Q: What is the starting design, and how does it sit on its target?

A: It is a nanobody against a cyclin family protein from Nitrosopumilus sp. All structures and binding outcomes here are computed, not measured.

Q: Here are the chains, numbered sequentially rather than by an antibody scheme.

Target: MDSSLLNYYGRLREGLALSDLTMNHAILIHEKVLNSKFRNGFDPFVLASSCVYIASRYRDTPRTLKQVSTIGGIPRKDIARCYRLLRKNSIEIGIVLPDSYNSDPDLKDWR

Nanobody: QVQLVESGGGLVQAGGSLRLSCAASRRTFSLLNMAWFRQAPGKEREFVAKISSSGSSTTYGDSVKGRFTISRDNAEYLVYLQMDSLKPEDTAVYYCAAAYFSSETWTVEEVQYWGQGTQVTVSS

Folding the sequences together gives this model.
């Protein structure tokens, strides 16, 4: 965590109207990813956007990928790709993900 | 990953003073809001004091206001709790706490990182 990345999290917090609890949870997810074999797999701001997305949906304050993308300026497709890889590897990383695929039209699954 | 280690706890007579210290493991300490909580036997963990990441803002619990002072040294990754005019009801395990985002009044749920705790015992 550096000041540039913390400022980005602050921008998402303000623009998405998320609680401090949700934002601190997002940062804990981010740190778990950085302590895993996936530490170099993503641009830090793409990863931050995915972590905020996850935390918002886990904490009952759900935001869509489009909402996160609009506020953060990160393409939705990049956030979605990061999220899907984190979901696939969630047990190994040590993160718990919400079962929210059905409630986000921006994260469609062909099933 | 941030680790917090408290020190400076011990036994002290009522009316005495102690200074608790908390050392952080990472240079990101300067970005963290810091707090002290305490837990007496059979009671819930309660907020004692907080200090903003810059050190510019402090807040105290009502029961310790005027007796306790929180401060920080960002160059050495240290936060302190100076406890003066100690009372038997101040007897508790004191915990260092940290979070990147915090409200004016912290709850236990808002804490990202906890230390292991240090025992403070105030005898009458």
């Amino acid at each position: 965590m550096d000041s540039s990345l913390l400022n980005y999290y602050g921008r998402l917090r303000e623009g998405l109207a998320l609680s401090d609890l949700t934002m601190n949870h997002a940062i804990l997810i981010h740190e778990k990813v950085l302590n895993s074999k996936f530490r170099n797999g993503f641009d830090p701001f793409v990863l931050a956007s995915s972590c905020v997305y996850i935390a918002s949906r886990y904490r009952d304050t759900p935001r869509t990928l489009k909402q996160v993308s609009t506020i953060g300026g990160i393409p939705r497709k990049d956030i979605a790709r990061c999220y899907r890889l984190l979901r696939k590897n969630s047990i190994e990383i040590g993160i718990v993900l919400p079962d929210s695929y059905n409630s986000d039209p921006d994260l469609k699954d062909w099933r | 990953q941030v680790q917090l280690v408290e020190s400076g706890g011990g036994l002290v007579q009522a009316g005495g003073s102690l200074r608790l210290s908390c050392a952080a493991s990472r240079r990101t300490f300067s970005l963290l809001n810091m707090a002290w909580f305490r837990q007496a036997p059979g009671k819930e963990r309660e907020f004692v004091a907080k200090i903003s990441s810059s050190g510019s803002s402090t807040t105290y619990g009502d029961s310790v206001k005027g007796r306790f002072t929180i401060s920080r040294d960002n160059a050495e990754y240290l936060v302190y709790l100076q406890m003066d005019s100690l009372k038997p009801e101040d007897t508790a395990v004191y915990y260092c706490a940290a979070a990147y985002f915090s409200s004016e009044t912290w709850t236990v749920e808002e804490v990202q990182y906890w230390g292991q705790g240090t025992q403070v015992t105030v005898s009458s």

Which parts meet?

A: The binder's CDR3 lies across a mostly helical surface. Its Y100 rests against target M1, L6 and I27, while F101 nestles among L6, Y9, G10, R13, D20, M23, N24 and I27. Binder Q112 and Y113 hydrogen-bond to target N24 and E31, and in CDR1, T28 and L31 meet the target's N-terminus.

Q: Substitutions are all in the binder. What's the predicted effect of T28H with F101L on binding?

A: Negative, strongly. The mutant has no reliable pose. T28 only meets target M1, whereas F101 fills a broad pocket that leucine may be too small for, though the two effects can't be separated.

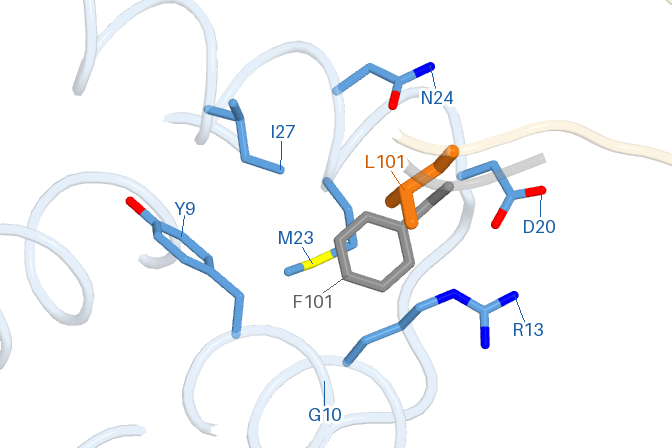
F101L beside target Y9, R13, M23 and I27, with the old side chain gray, the new one orange and target residues blue. In every panel, a dashed line is a polar contact in that particular model; the discussion ignores those that don't recur across predictions.

Q: What's the likely effect of A99Y with F101H?

A: Likely a large loss in binding, again without a dependable pose. A99 just grazes target N24, so tyrosine may crowd it, while histidine brings polarity into F101's partly greasy pocket. Either could be responsible.

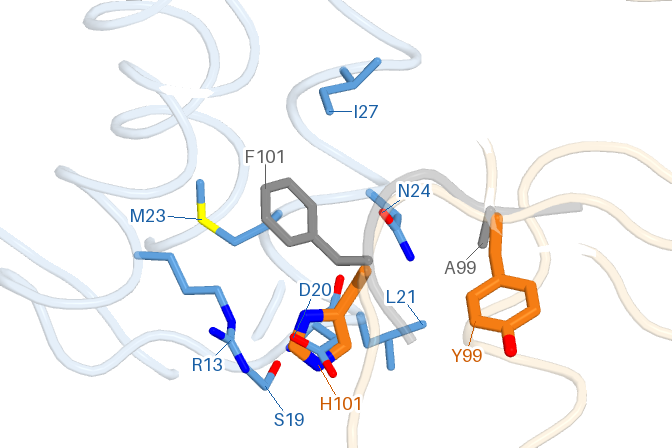
F101H and A99Y, laid onto the earlier pose, near target D20, M23 and N24.

Q: Sort L31H into a predicted bin: stronger binder, weaker binder, or no change.

A: Much weaker binder. L31 lies against target M1, D2, S3 and L6, and with histidine no convincing complex emerges. The spot probably prefers a more hydrophobic side chain.

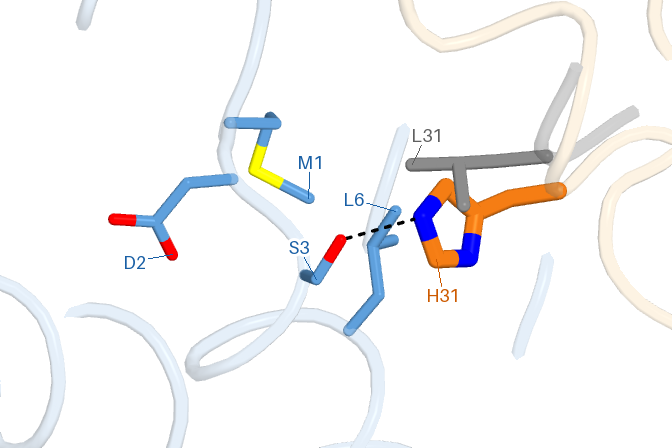
L31H near target M1, D2, S3 and L6.

Q: What's the computed effect of Q112V?

A: Neutral. Valine still touches target N24 and L28 but gives up glutamine's hydrogen bond to the N24 backbone, which seems dispensable. The starting design stays.

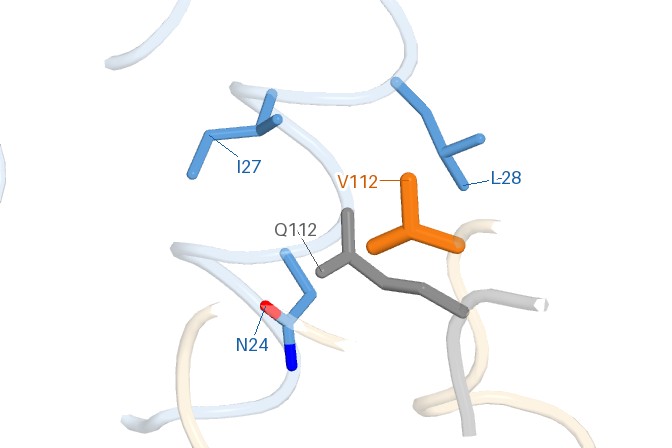
Q112V beside target N24, I27 and L28.

Q: What's the likely effect of Q112V together with A99N?

A: Likely a gain in binding. N99 settles against target N24, which alanine hardly reached, and binder Y100 gains a backbone hydrogen bond to it. V112 keeps N24 but leaves L28. Since Q112V alone is neutral, asparagine probably supplies the gain, at least alongside valine. This becomes the working design.

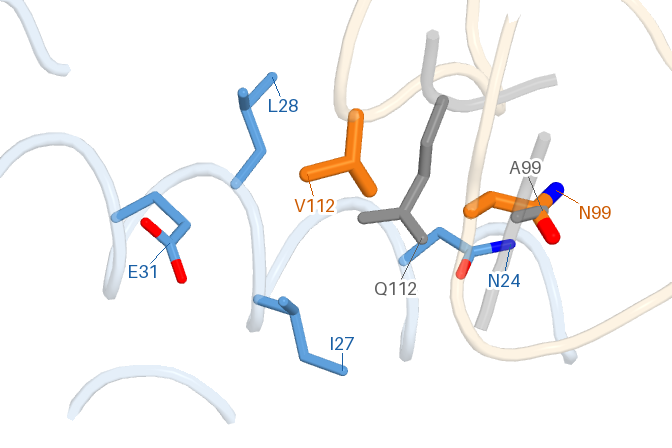
Q112V and A99N near target N24 and I27.

Q: Which predicted bin takes S103G with E110L?

A: No change. G103 trades serine's packing against target D20 for a backbone hydrogen bond. L110 keeps glutamate's contact with L21, adds D20 and bonds to N24 through backbone. The extra contacts bring no evident benefit, and neither substitution is kept.

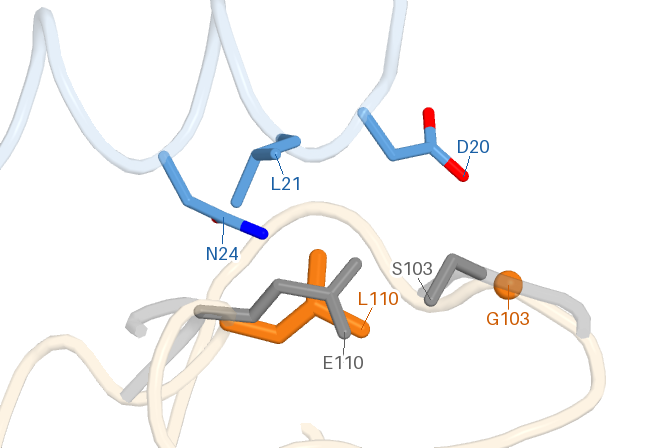
E110L and S103G beside target D20, L21 and N24.

Q: What's the predicted effect of L31F with Y100L?

A: Negative, strongly. F31 holds target S3 and L6 but drops D2. L100 keeps L6, I27 and the backbone bond to N24, but loses M1, and binder F101 slips off L6. This pair alone can't show which substitution costs more.

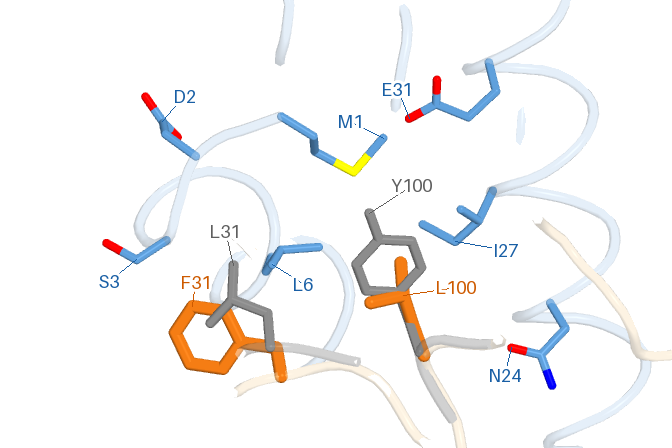
Y100L and L31F near target M1, S3, L6 and I27.

Q: And the likely effect of Y100L alone?

A: Likely a large loss in binding, with no trustworthy pose. It could therefore account for the previous result by itself. Leucine presumably can't cover target M1, L6 and I27 as tyrosine's long, flat side chain does.

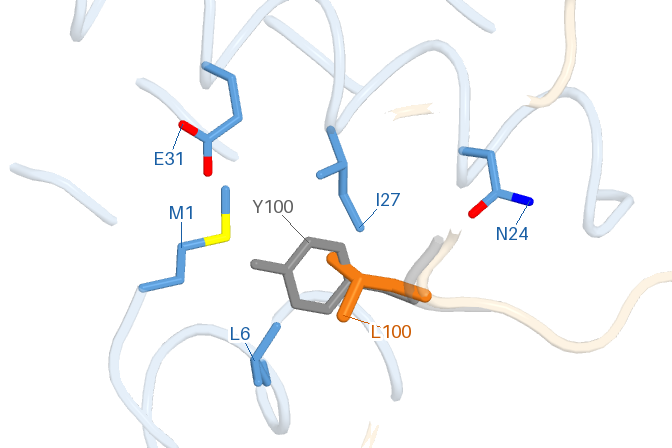
Y100L near target M1, L6, N24 and I27.

Q: Is S102T with Y113F predicted to bind more strongly, more weakly or the same?

A: More weakly. Position 102 skims target D20 either way. F113 still lies against E31 but lacks the hydroxyl that hydrogen-bonded to it. That is a plausible cause, although threonine may contribute.

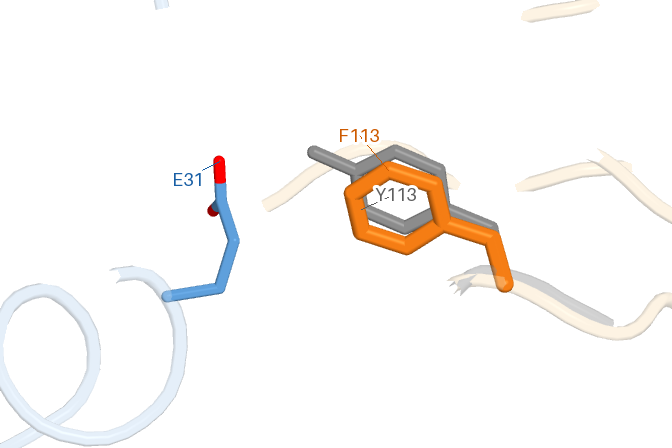
Y113F beside target E31.

Q: What's the modelled effect of T28Q with E109M?

A: Neutral. Both positions are peripheral in the working design: 28 brushes target M1, plus D2 as glutamine, and 109 brushes L21 and R59 before and after. Neither substitution is carried forward.

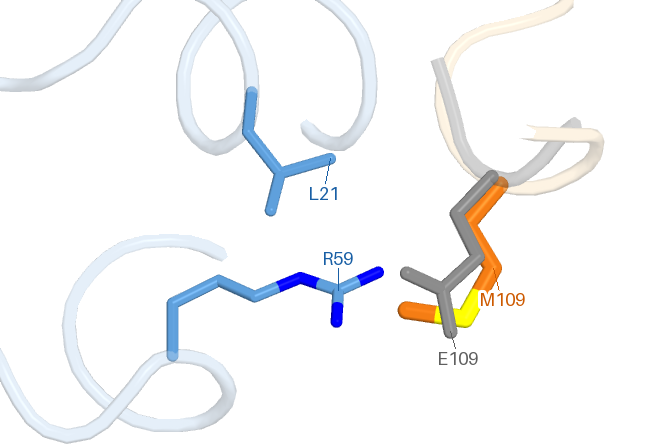
E109M near target L21 and R59.

Q: What's the likely effect of E110D?

A: Likely a gain in binding, and the working design takes it on. Glutamate leans on target L21, whereas the shorter aspartate has only glancing contact with L21 and N24. The charge is unchanged, and these contacts don't explain the gain.

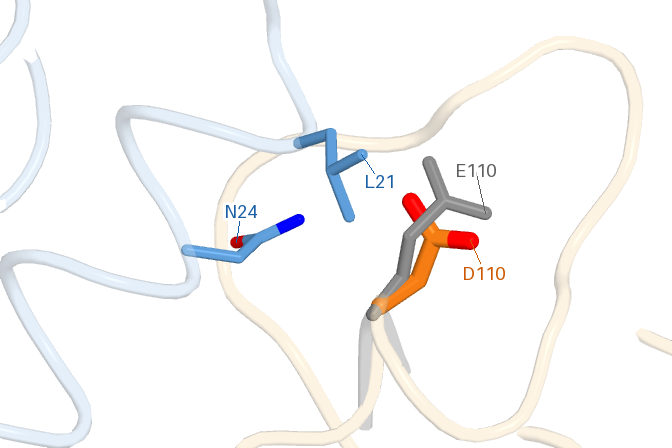
E110D near target L21 and N24.

Q: Into which predicted bin does Y100S with D110F fall?

A: Much weaker binder. Serine scarcely reaches target L6, N24 and I27, losing tyrosine's packing and backbone bond. F110 lies against target H25, Y58 and R59, and a salt bridge that the working design has between binder E109 and target R59 disappears. Both substitutions could contribute.

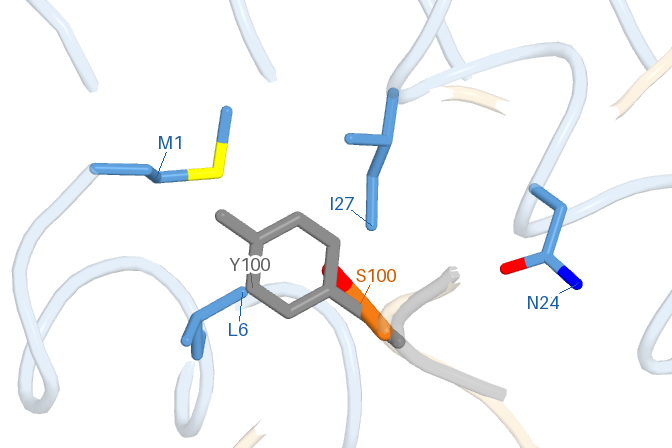
Y100S near target M1, L6, N24 and I27.

Q: A verdict on the predicted effect of Y100H with E109Q?

A: Negative, strongly. H100 retains target L6, I27 and the N24 bond but misses M1, and uncharged Q109 can't form the salt bridge with R59. The blame can't be divided, though every mutant lacking Y100 has fared badly.

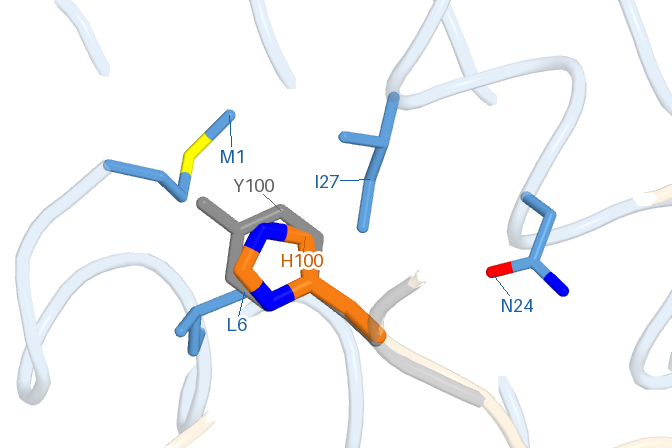
Y100H near target M1, L6, N24 and I27.

Q: What's the likely effect of F101Y with S102T?

A: Likely a large loss in binding. Y101 keeps the backbone bond to target N24 but loses L6, Y9 and G10, suggesting that this end of the pocket has no room for a hydroxyl. T102 still only skims D20, but it appears in both mutants at that position that fared worse, so it may share the cost.

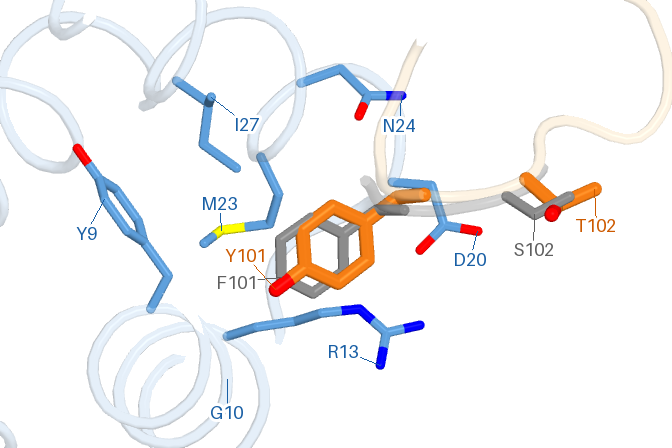
F101Y and S102T among target Y9, G10, R13, D20 and M23.

Q: Stronger, weaker or unchanged: what's predicted for D110N with Y113M?

A: Much weaker, with no credible pose. Asparagine removes the charge near target L21 and N24, while methionine removes the ring and hydroxyl that engage E31. Their shares are unknown.

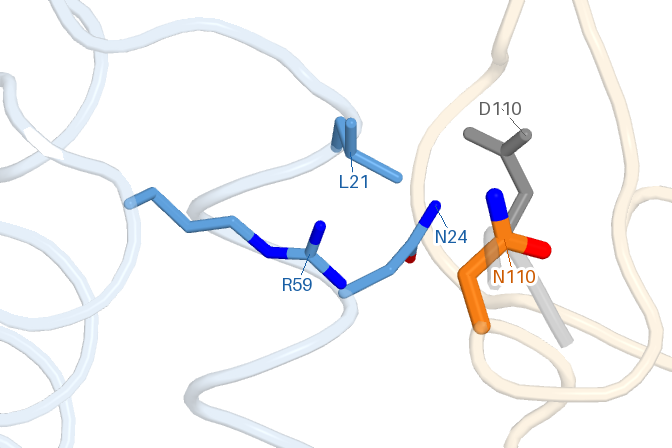
D110N near target L21, N24 and R59.

Q: What's the predicted effect of L31F with S102N?

A: Positive, and both join the working design. F31 sits against target S3 and L6, where leucine met D2 and L6, while binder F101 lets go of L6. N102 only grazes D20, as serine did. The larger ring may cover L6 better, but neither substitution is tested alone.

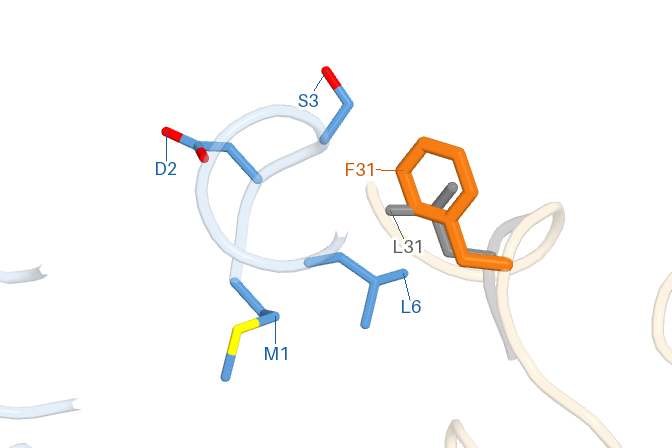
L31F beside target M1, D2, S3 and L6.

Q: What's the likely effect of F31Y?

A: Likely no real change in binding. Tyrosine meets the same target S3 and L6, so its hydroxyl seems tolerated without adding anything. F31 stays.

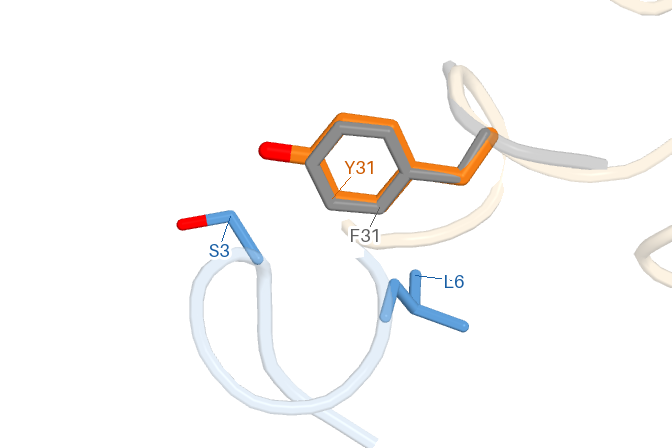
F31Y beside target S3 and L6.

Q: Which design comes out best overall?

A: The one carrying L31F, A99N, S102N, E110D and Q112V. It has a confidently modelled interface and is predicted to bind far better than the start.

Final design: QVQLVESGGGLVQAGGSLRLSCAASRRTFSFLNMAWFRQAPGKEREFVAKISSSGSSTTYGDSVKGRFTISRDNAEYLVYLQMDSLKPEDTAVYYCAANYFNSETWTVEDVVYWGQGTQVTVSS

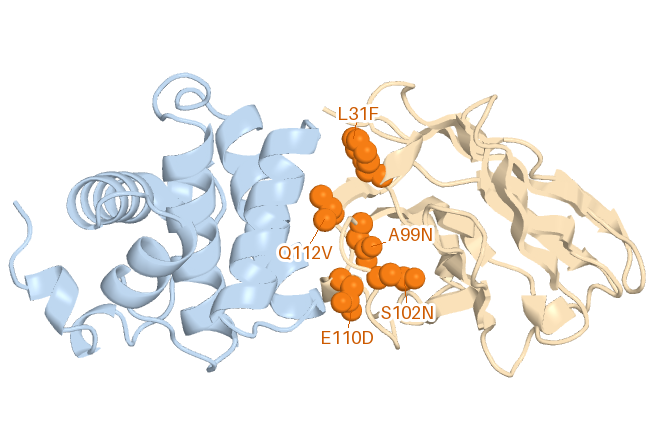
The final complex, with the target pale blue, the binder pale orange and side chains that differ from the start as orange spheres.

Q: So what does this target want from a binder?

A: The predictions favor a pair of CDR3 aromatics, each with a backbone hydrogen bond to target N24: Y100 across M1, L6 and I27, and F101 in the pocket lined by Y9, G10, R13, D20, M23 and I27. Around them, they favor phenylalanine or tyrosine at binder position 31 against target S3 and L6, asparagine at 99 against N24, and a tyrosine at 113 bonding to E31. Aspartate is preferred to glutamate at 110, and a compact valine suffices at 112. Binder E109 pairs with target R59, though that bridge's worth is never isolated, and neither is that of N102.

The predictions argue against histidine at 31 and leucine at 100. More broadly, every mutant that replaces Y100, F101 or Y113, or puts threonine at 102, is predicted to bind more weakly, although most of that evidence comes from paired substitutions.